The target is a molybdate transport system regulatory protein, or possibly one domain of it. The site of interest combines strands, their neighbouring loops and the start of a helix.

Target sequence: MTKSPNDQPRADAPAPAQAQKPARPDVRFRMRIIQDGTIALGPGKVSLLEAVREHGSISAAARSLNMSYRRAWLLMDELNRALASPATVSEHGGQSGGGSMLTPVGEEIVRLYRSIEARAAAVCEAEIEALVKLVKT

Starting nanobody sequence: QWQLVESGGGLVQAGGSLRLSCTASGFTGTIVARGWYRQTAGNEREWVAFIYSNGLILYADSVKGRFTISRDNAKNTVYLQMNSLKPEDTAVYYCAAIVYEDGGGYEYWGQGTPVTVSS

A model of the two together, with the target as the first chain:
């Protein structure tokens, strides 16, 4: 029996200090590798890989990201087809509602992508601060 | 019927070398990657090194510079040369293959070969 992911957004917990947070911009890098007019790899697919690693199935990963199962499955299928070898495989057994795990390619994708983000943020800290100061409060 | 047969494990002193072999046979799907995982007692398997059908090679950070994976396609065999071995490399080493079947990817493991690195 399969179930669609729950699309209800996760309620935010009250955050007393964060409720008083200054209006500073949140800076995020959104690198995309584009091949033949399609996004082979980007922040959405990397987040999906991380969620599959954490939760052990595409269904649970989709729920954690407030994403439908169909969308998660399609993103994973698109990612795997763009790679020379799959980033995810089914666990042995392949039963209804079966699990998924990252391959070494999948693990390396996550590692490199997050490393690039961290290094870019560190190396470009001054430029990022300068851009942030141009953003209206 | 598919088989993954590992060999080459054993006992070696720290700083020494071992060479693992893995021969694949009987797969009906397309093998797209081959390599090794290892597992210490009480822990999950961790990947070590993989070689892909297109020639890509990946190593775990803990073994880079010390381990070398290679293959002999005529023998359908992959090798793991393990140099500068440390006691932390003590584990059961499992040969693995990633195979495309029925539009999906599956991972298969062999029976494992024990490696013990003594101090």
């Amino acid at each position: 029996m399969t179930k669609s992911p729950n699309d209800q957004p996760r309620a935010d917990a009250p955050a007393p200090a964060q409720a008083q947070k200054p209006a500073r911009p949140d800076v995020r890098f959104r690198m995309r590798i584009i091949q033949d007019g399609t996004i082979a790899l980007g922040p959405g697919k990397v987040s999906l890989l991380e969620a599959v690693r954490e939760h052990g199935s595409i269904s649970a990963a989709a729920r954690s990201l407030n994403m439908s199962y169909r969308r998660a499955w399609l993103l994973m299928d698109e990612l795997n087809r763009a790679l020379a070898s799959p980033a995810t495989v089914s666990e042995h057994g392949g039963q209804s509602g079966g699990g998924s795990m990252l391959t070494p390619v999948g693990e390396e994708i996550v590692r490199l992508y997050r490393s690039i983000e961290a290094r870019a943020a560190a190396v470009c800290e001054a430029e990022i601060e300068a851009l942030v100061k141009l953003v209206k409060t | 019927q598919w088989q993954l047969v590992e060999s080459g494990g054993g006992l070696v002193q720290a700083g020494g070398s071992l060479r693992l072999s893995c021969t694949a046979s009987g797969f009906t799907g397309t093998i797209v990657a081959r390599g090794w995982y290892r597992q210490t007692a009480g822990n999950e398997r961790e990947w070590v090194a993989f070689i892909y059908s297109n020639g890509l090679i990946l190593y775990a950070d803990s073994v880079k510079g010390r381990f070398t994976i290679s293959r002999d396609n005529a023998k359908n065999t992959v090798y793991l040369q393990m140099n500068s071995l440390k006691p932390e490399d003590t584990a059961v080493y499992y040969c693995a293959a990633i195979v495309y079947e029925d539009g999906g990817g599956y991972e298969y493991w062999g029976q494992g070969t024990p490696v013990t690195v003594s101090s």

All structures and binding outcomes here are computed predictions, not measurements. Numbering is sequential along each chain and follows no antibody scheme. Each round changes the incumbent, the best binder so far.

In round 1, F50L with G105V yields a looser predicted binder, and the start remains the incumbent. Binder Phe50, in CDR2, rests on target Pro104, while Gly105, in CDR3, forms a backbone hydrogen bond with target Ser90. The variant cannot be placed reliably, so contacts cannot explain the loss.

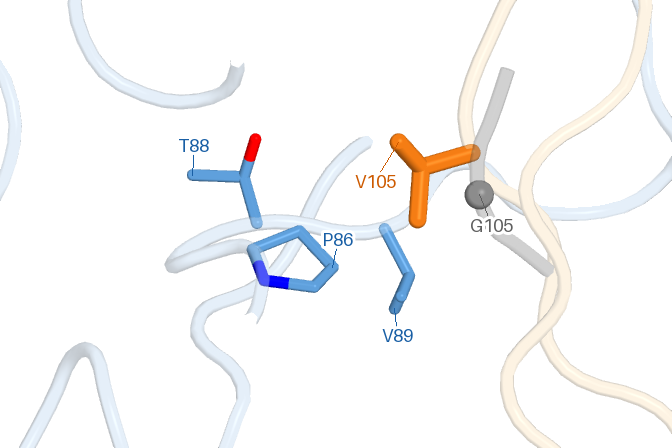
G105V beside target Pro86, Thr88 and Val89, with the old side chain gray, the new one orange and target residues blue. Only one of the repeated predictions is pictured each time, with dashes for its possible hydrogen bonds; the discussion ignores those that don't recur across predictions.

If you make Y52M and G105N in round 2, predicted binding goes up sharply, giving a new incumbent. In CDR2, Met52 keeps tyrosine's packing against target Ser85 and Val105 but loses its hydrogen bond to the latter's backbone. Binder Asn105 retains the backbone bond and reaches target Pro86, where binder Val32 also replaces Tyr100. Binder Ile98 gains target Val89. Filling the space beside Pro86 may help, though neither change is isolated.

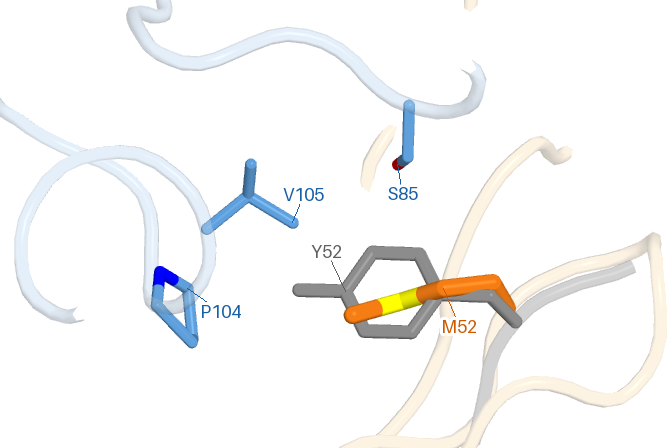
Y52M beside target Ser85, Pro104 and Val105.

Given F50Y and N105S in round 3, the binder is expected to bind about the same, so the incumbent stays. Binder Tyr50 covers target Pro104 as phenylalanine does. Binder Ser105 trades packing on target Pro86 for a hydrogen bond to the backbone of target Thr88, plausibly an even exchange.

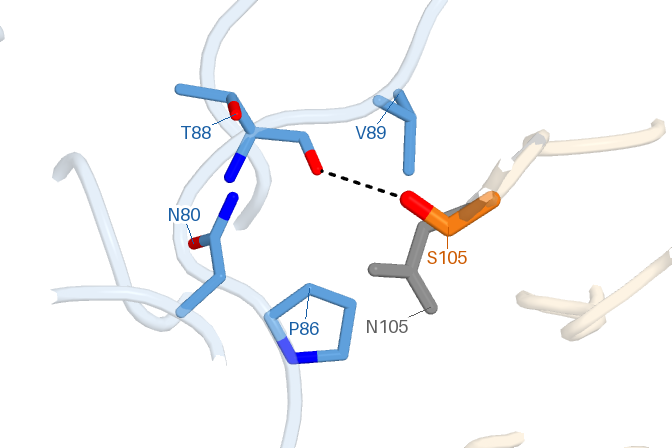
N105S among target Asn80, Pro86, Thr88 and Val89.

Here's what N54L and Y108S do in round 4: they lower predicted affinity greatly and are dropped. CDR2 position 54 only grazes target Ala84 with either side chain. In CDR3, Tyr108 lies against target His92, whereas serine holds no lasting contact. Losing that ring is the likelier cause.

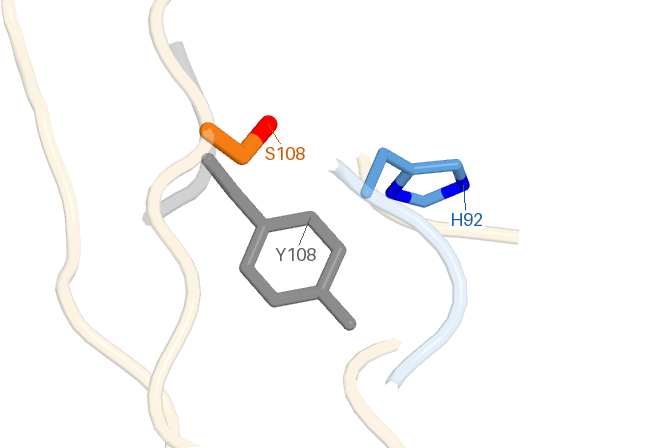
Y108S beside target His92.

In round 5, F50L with Y106K yields a far looser predicted binder and is rejected. The nanobody docks differently: its residue 50 leaves target Pro104 for Arg70, and CDR3 residue 106 loses its packing on target Ser90. Both variants carrying F50L lose the original pose, suggesting that the ring helps seat the binder, although each includes another change.

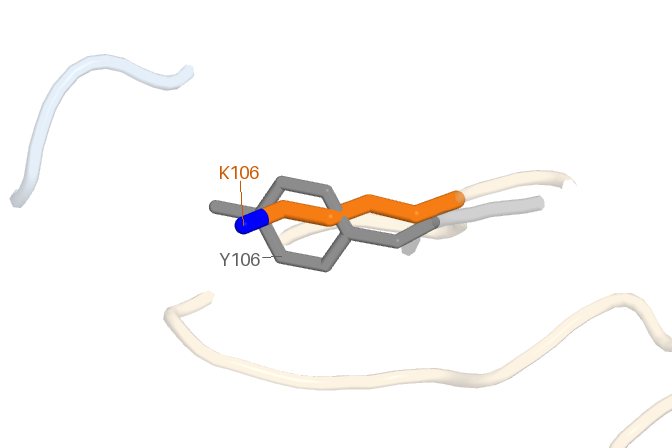
Y106K, with the old binder laid onto the new pose and no target residue near enough to draw.

If you make N105Y and E107Q in round 6, modelled binding goes up, and both are carried forward. Binder Tyr105 spans target Pro86 and Val89, nonpolar surfaces suited to a ring. Nearby in CDR3, Gln107 sheds glutamate's charge, stays on target Val89 and adds a backbone hydrogen bond to target Ser90. Framework Tyr37 also meets target Met101. Better packing and backbone pairing may both contribute.

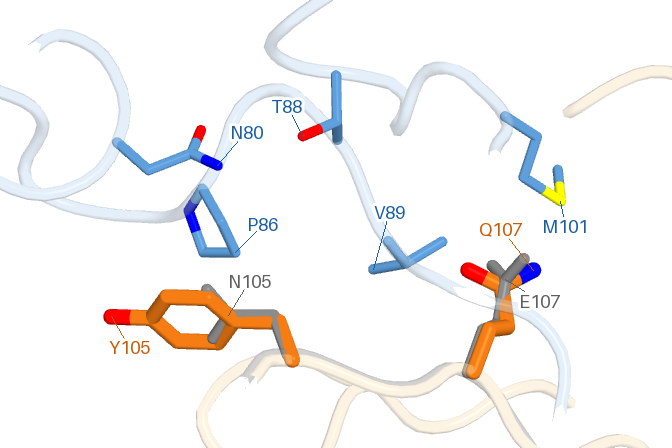
N105Y and E107Q near target Pro86, Val89 and Met101.

Given M52Y and Y105G in round 7, the binder is expected to bind worse, and the incumbent holds. Binder Tyr52 touches target Val105 as well as Ser85. Binder Gly105 keeps its backbone bond but has no side chain to cover target Pro86 and Val89, and binder Ile98 also leaves Val89. That lost packing probably outweighs the gains.

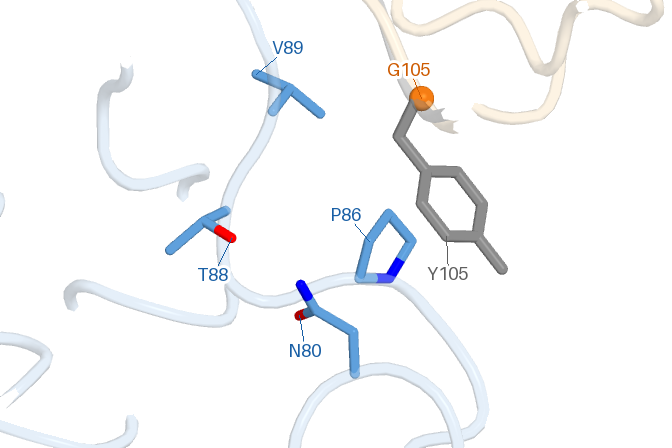
Y105G among target Asn80, Pro86, Thr88 and Val89.

Here's what I98Y, Y105L and Y106P do in round 8: they lower predicted affinity steeply and are discarded. The original CDR3 residues together contact target Pro86, Val89, Ser90 and Thr103. Proline could distort the paired backbone and tyrosine could crowd position 98, but without a dependable pose these remain guesses.

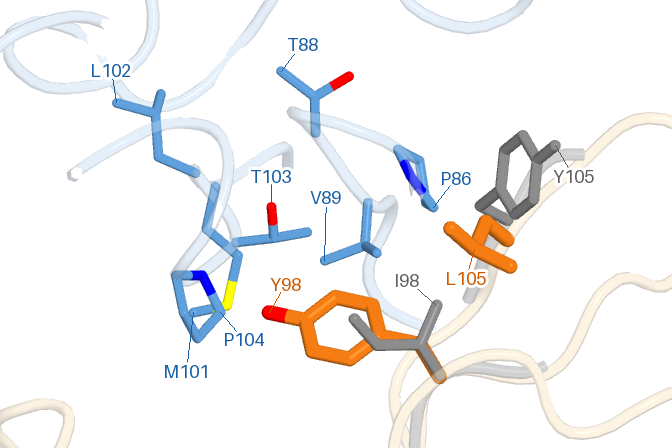
Y105L and I98Y laid onto the earlier design's pose, near target Pro86, Val89, Met101 and Thr103.

In round 9, N54W with Q107N yields a looser predicted binder, leaving the incumbent in place. Binder Trp54 settles on target Ala84 and Ser85, while binder Met52 loses Ser85. The shorter Asn107 still touches target Val89 but gives up its backbone bond to target Ser90. The added bulk apparently fails to repay these losses.

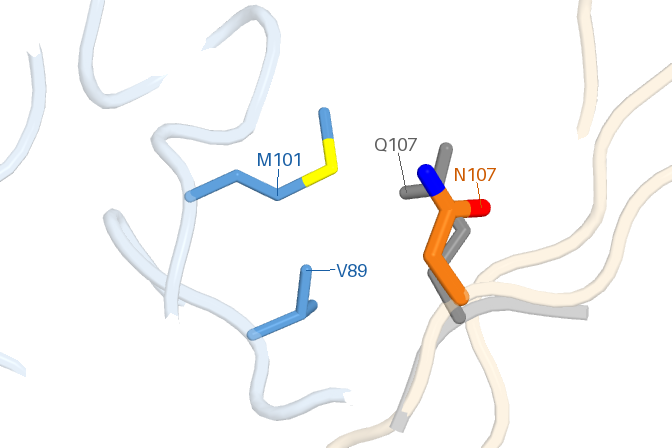
Q107N beside target Val89 and Met101.

If you make M52Y and L58M in round 10, predicted binding stays about level, and neither is kept. In CDR2, Met58 covers target Pro104, Val105 and Glu108 just as leucine does, as befits a similar hydrophobic chain. Binder Tyr52 adds target Val105, and binder Asn54 hydrogen-bonds to target Ser85, without evident net benefit.

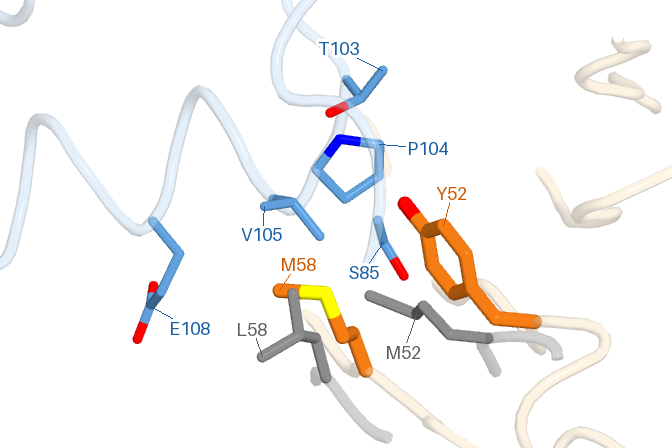
L58M and M52Y near target Ser85, Pro104, Val105 and Glu108.

Given F50H and L58F in round 11, the binder is expected to bind worse, so both are dropped. Binder His50 still meets target Pro104, but with a more polar ring. Binder Phe58 keeps only target Val105, and framework Tyr37 and Trp109 come off target Met101. Either change could be spoiling the nonpolar fit at the helix.

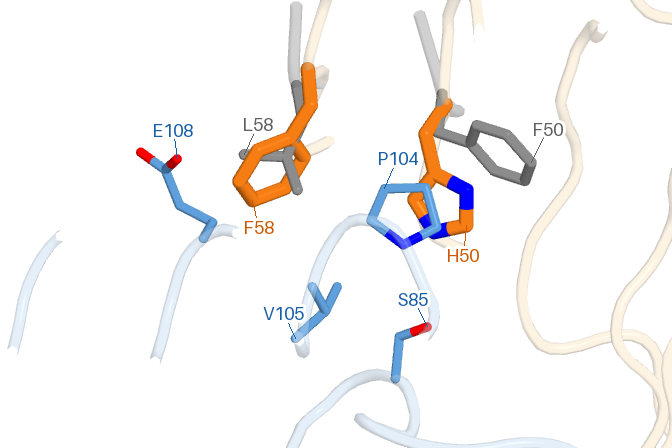
L58F and F50H near target Ser85, Pro104, Val105 and Glu108.

Here's what A33G, M52Y and Q107I do in round 12: they raise predicted affinity, making a new incumbent. Binder Ile107 preserves the backbone bond and extends its packing from target Val89 to Glu91 and Met101. Binder Tyr52 adds target Val105, Asn54 bonds to target Ser85, and CDR1 position 33 loses a faint touch on that serine. Since M52Y brings no gain in its earlier pairings, isoleucine's hydrophobic fit is an attractive explanation, though unproven.

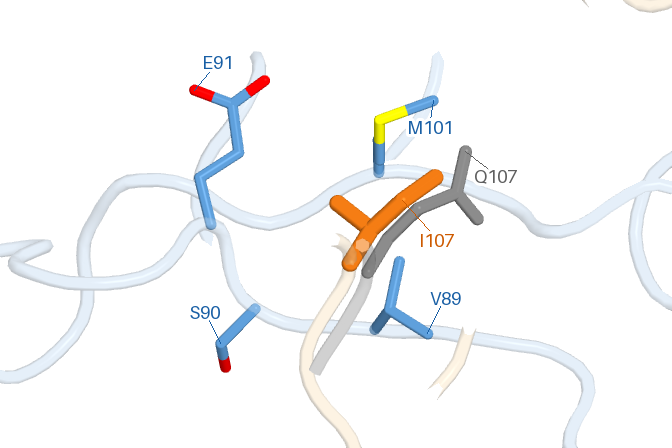
Q107I against target Val89, Ser90, Glu91 and Met101.

In round 13, L58W with Y105M yields a much looser predicted binder and is rejected. Binder Met105 reaches target Asn80 and Val89 besides Pro86, but binder Trp58 loses target Val105. Binder Trp47, Ile98 and Ile107 also lose target Glu107, Thr103 and Glu91, respectively. Such scattered losses suggest that the bulky tryptophan may shift the interface.

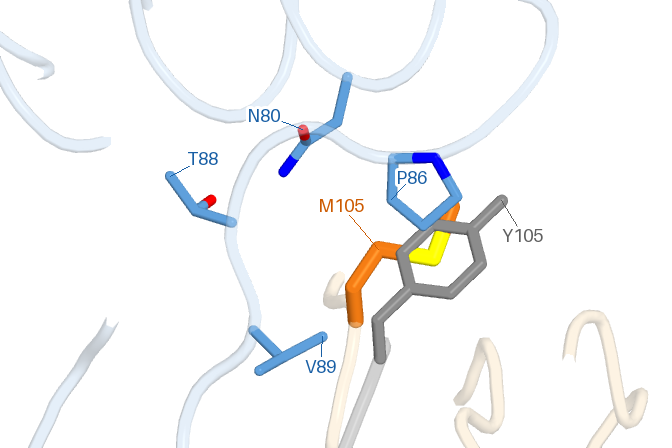
Y105M among target Asn80, Pro86, Thr88 and Val89.

If you make L56G and Y105L in round 14, computed binding goes down, and the incumbent stays. CDR2 Leu56 brushes target Ser85 and Val105, which glycine does not. Binder Leu105 keeps tyrosine's contacts, and binder Asp61 even gains a salt bridge to target Arg111. The contacts explain this decline poorly.

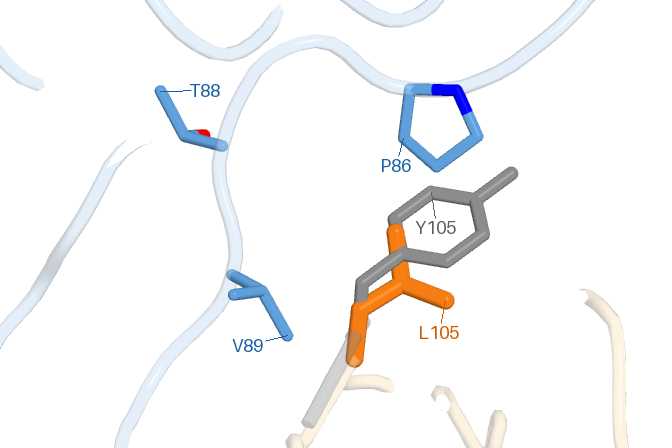
Y105L beside target Pro86, Thr88 and Val89.

Given Y106I, I107L and Y108L in round 15, the binder is expected to bind worse, and none is kept. Binder Ile106 only skims target Ser90, Leu107 loses target Glu91, and Leu108 gives up both packing and a hydrogen bond with target His92. The aliphatic replacements seem to lack the tyrosines' reach.

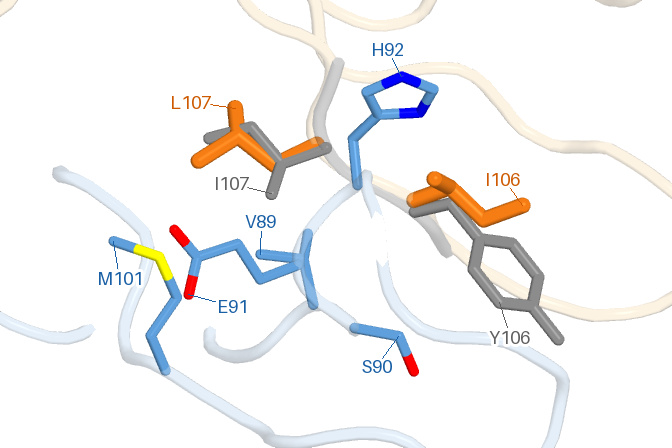
I107L and Y106I along target Val89, Ser90, Glu91, His92 and Met101.

Here's what L56A and I107L do in round 16: they lower predicted affinity and are set aside. Binder Leu107 again loses target Glu91, despite adding a backbone bond to target His92, and binder Ala56 loses leucine's light contacts. Hydrogen bonds from binder Asn54 and Tyr108 also vanish. Side-chain shape at either changed position may matter.

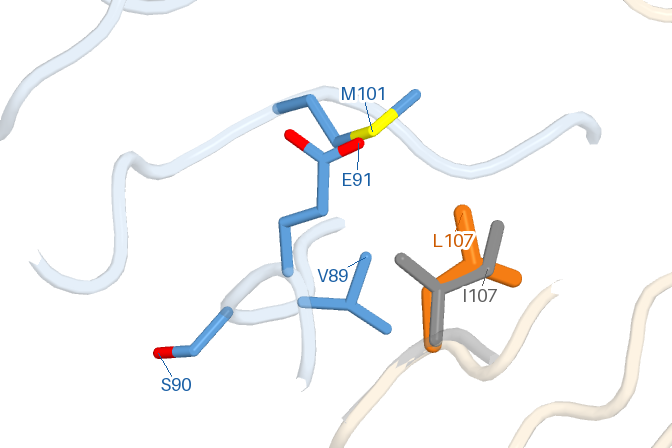
I107L against target Val89, Ser90, Glu91 and Met101.

The best design overall comes from round 12. It differs from the start by A33G, G105Y and E107I, and is predicted to bind far better, with a confidently modelled interface.

Final sequence: QWQLVESGGGLVQAGGSLRLSCTASGFTGTIVGRGWYRQTAGNEREWVAFIYSNGLILYADSVKGRFTISRDNAKNTVYLQMNSLKPEDTAVYYCAAIVYEDGGYYIYWGQGTPVTVSS

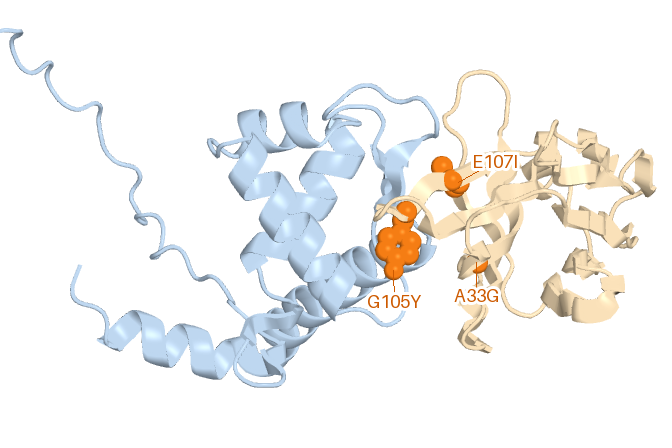
The whole final complex, with the target pale blue, the binder pale orange and side chains differing from the start as orange spheres.

For this target, the predictions favor a CDR3 whose backbone pairs with target Ser90 through binder positions 105 and 107. They favor tyrosines at binder 105, 106 and 108, against target Pro86, Ser90 and His92 respectively, and isoleucine at 107 across target Val89, Glu91 and Met101. Binder Ile98, Tyr37 and Trp109 surround this patch with further packing.

At the helix, they favor binder Phe50 or Tyr50 alongside Trp47 on target Pro104, with leucine or methionine at binder 58 and tyrosine or methionine at 52. Variants fare worse when they carry aromatic bulk at binder 58, leucine or histidine at 50, a smaller residue at 56, asparagine or leucine at 107, or replacements for those CDR3 tyrosines. Because the changes come in combinations, each single-position preference remains an inference.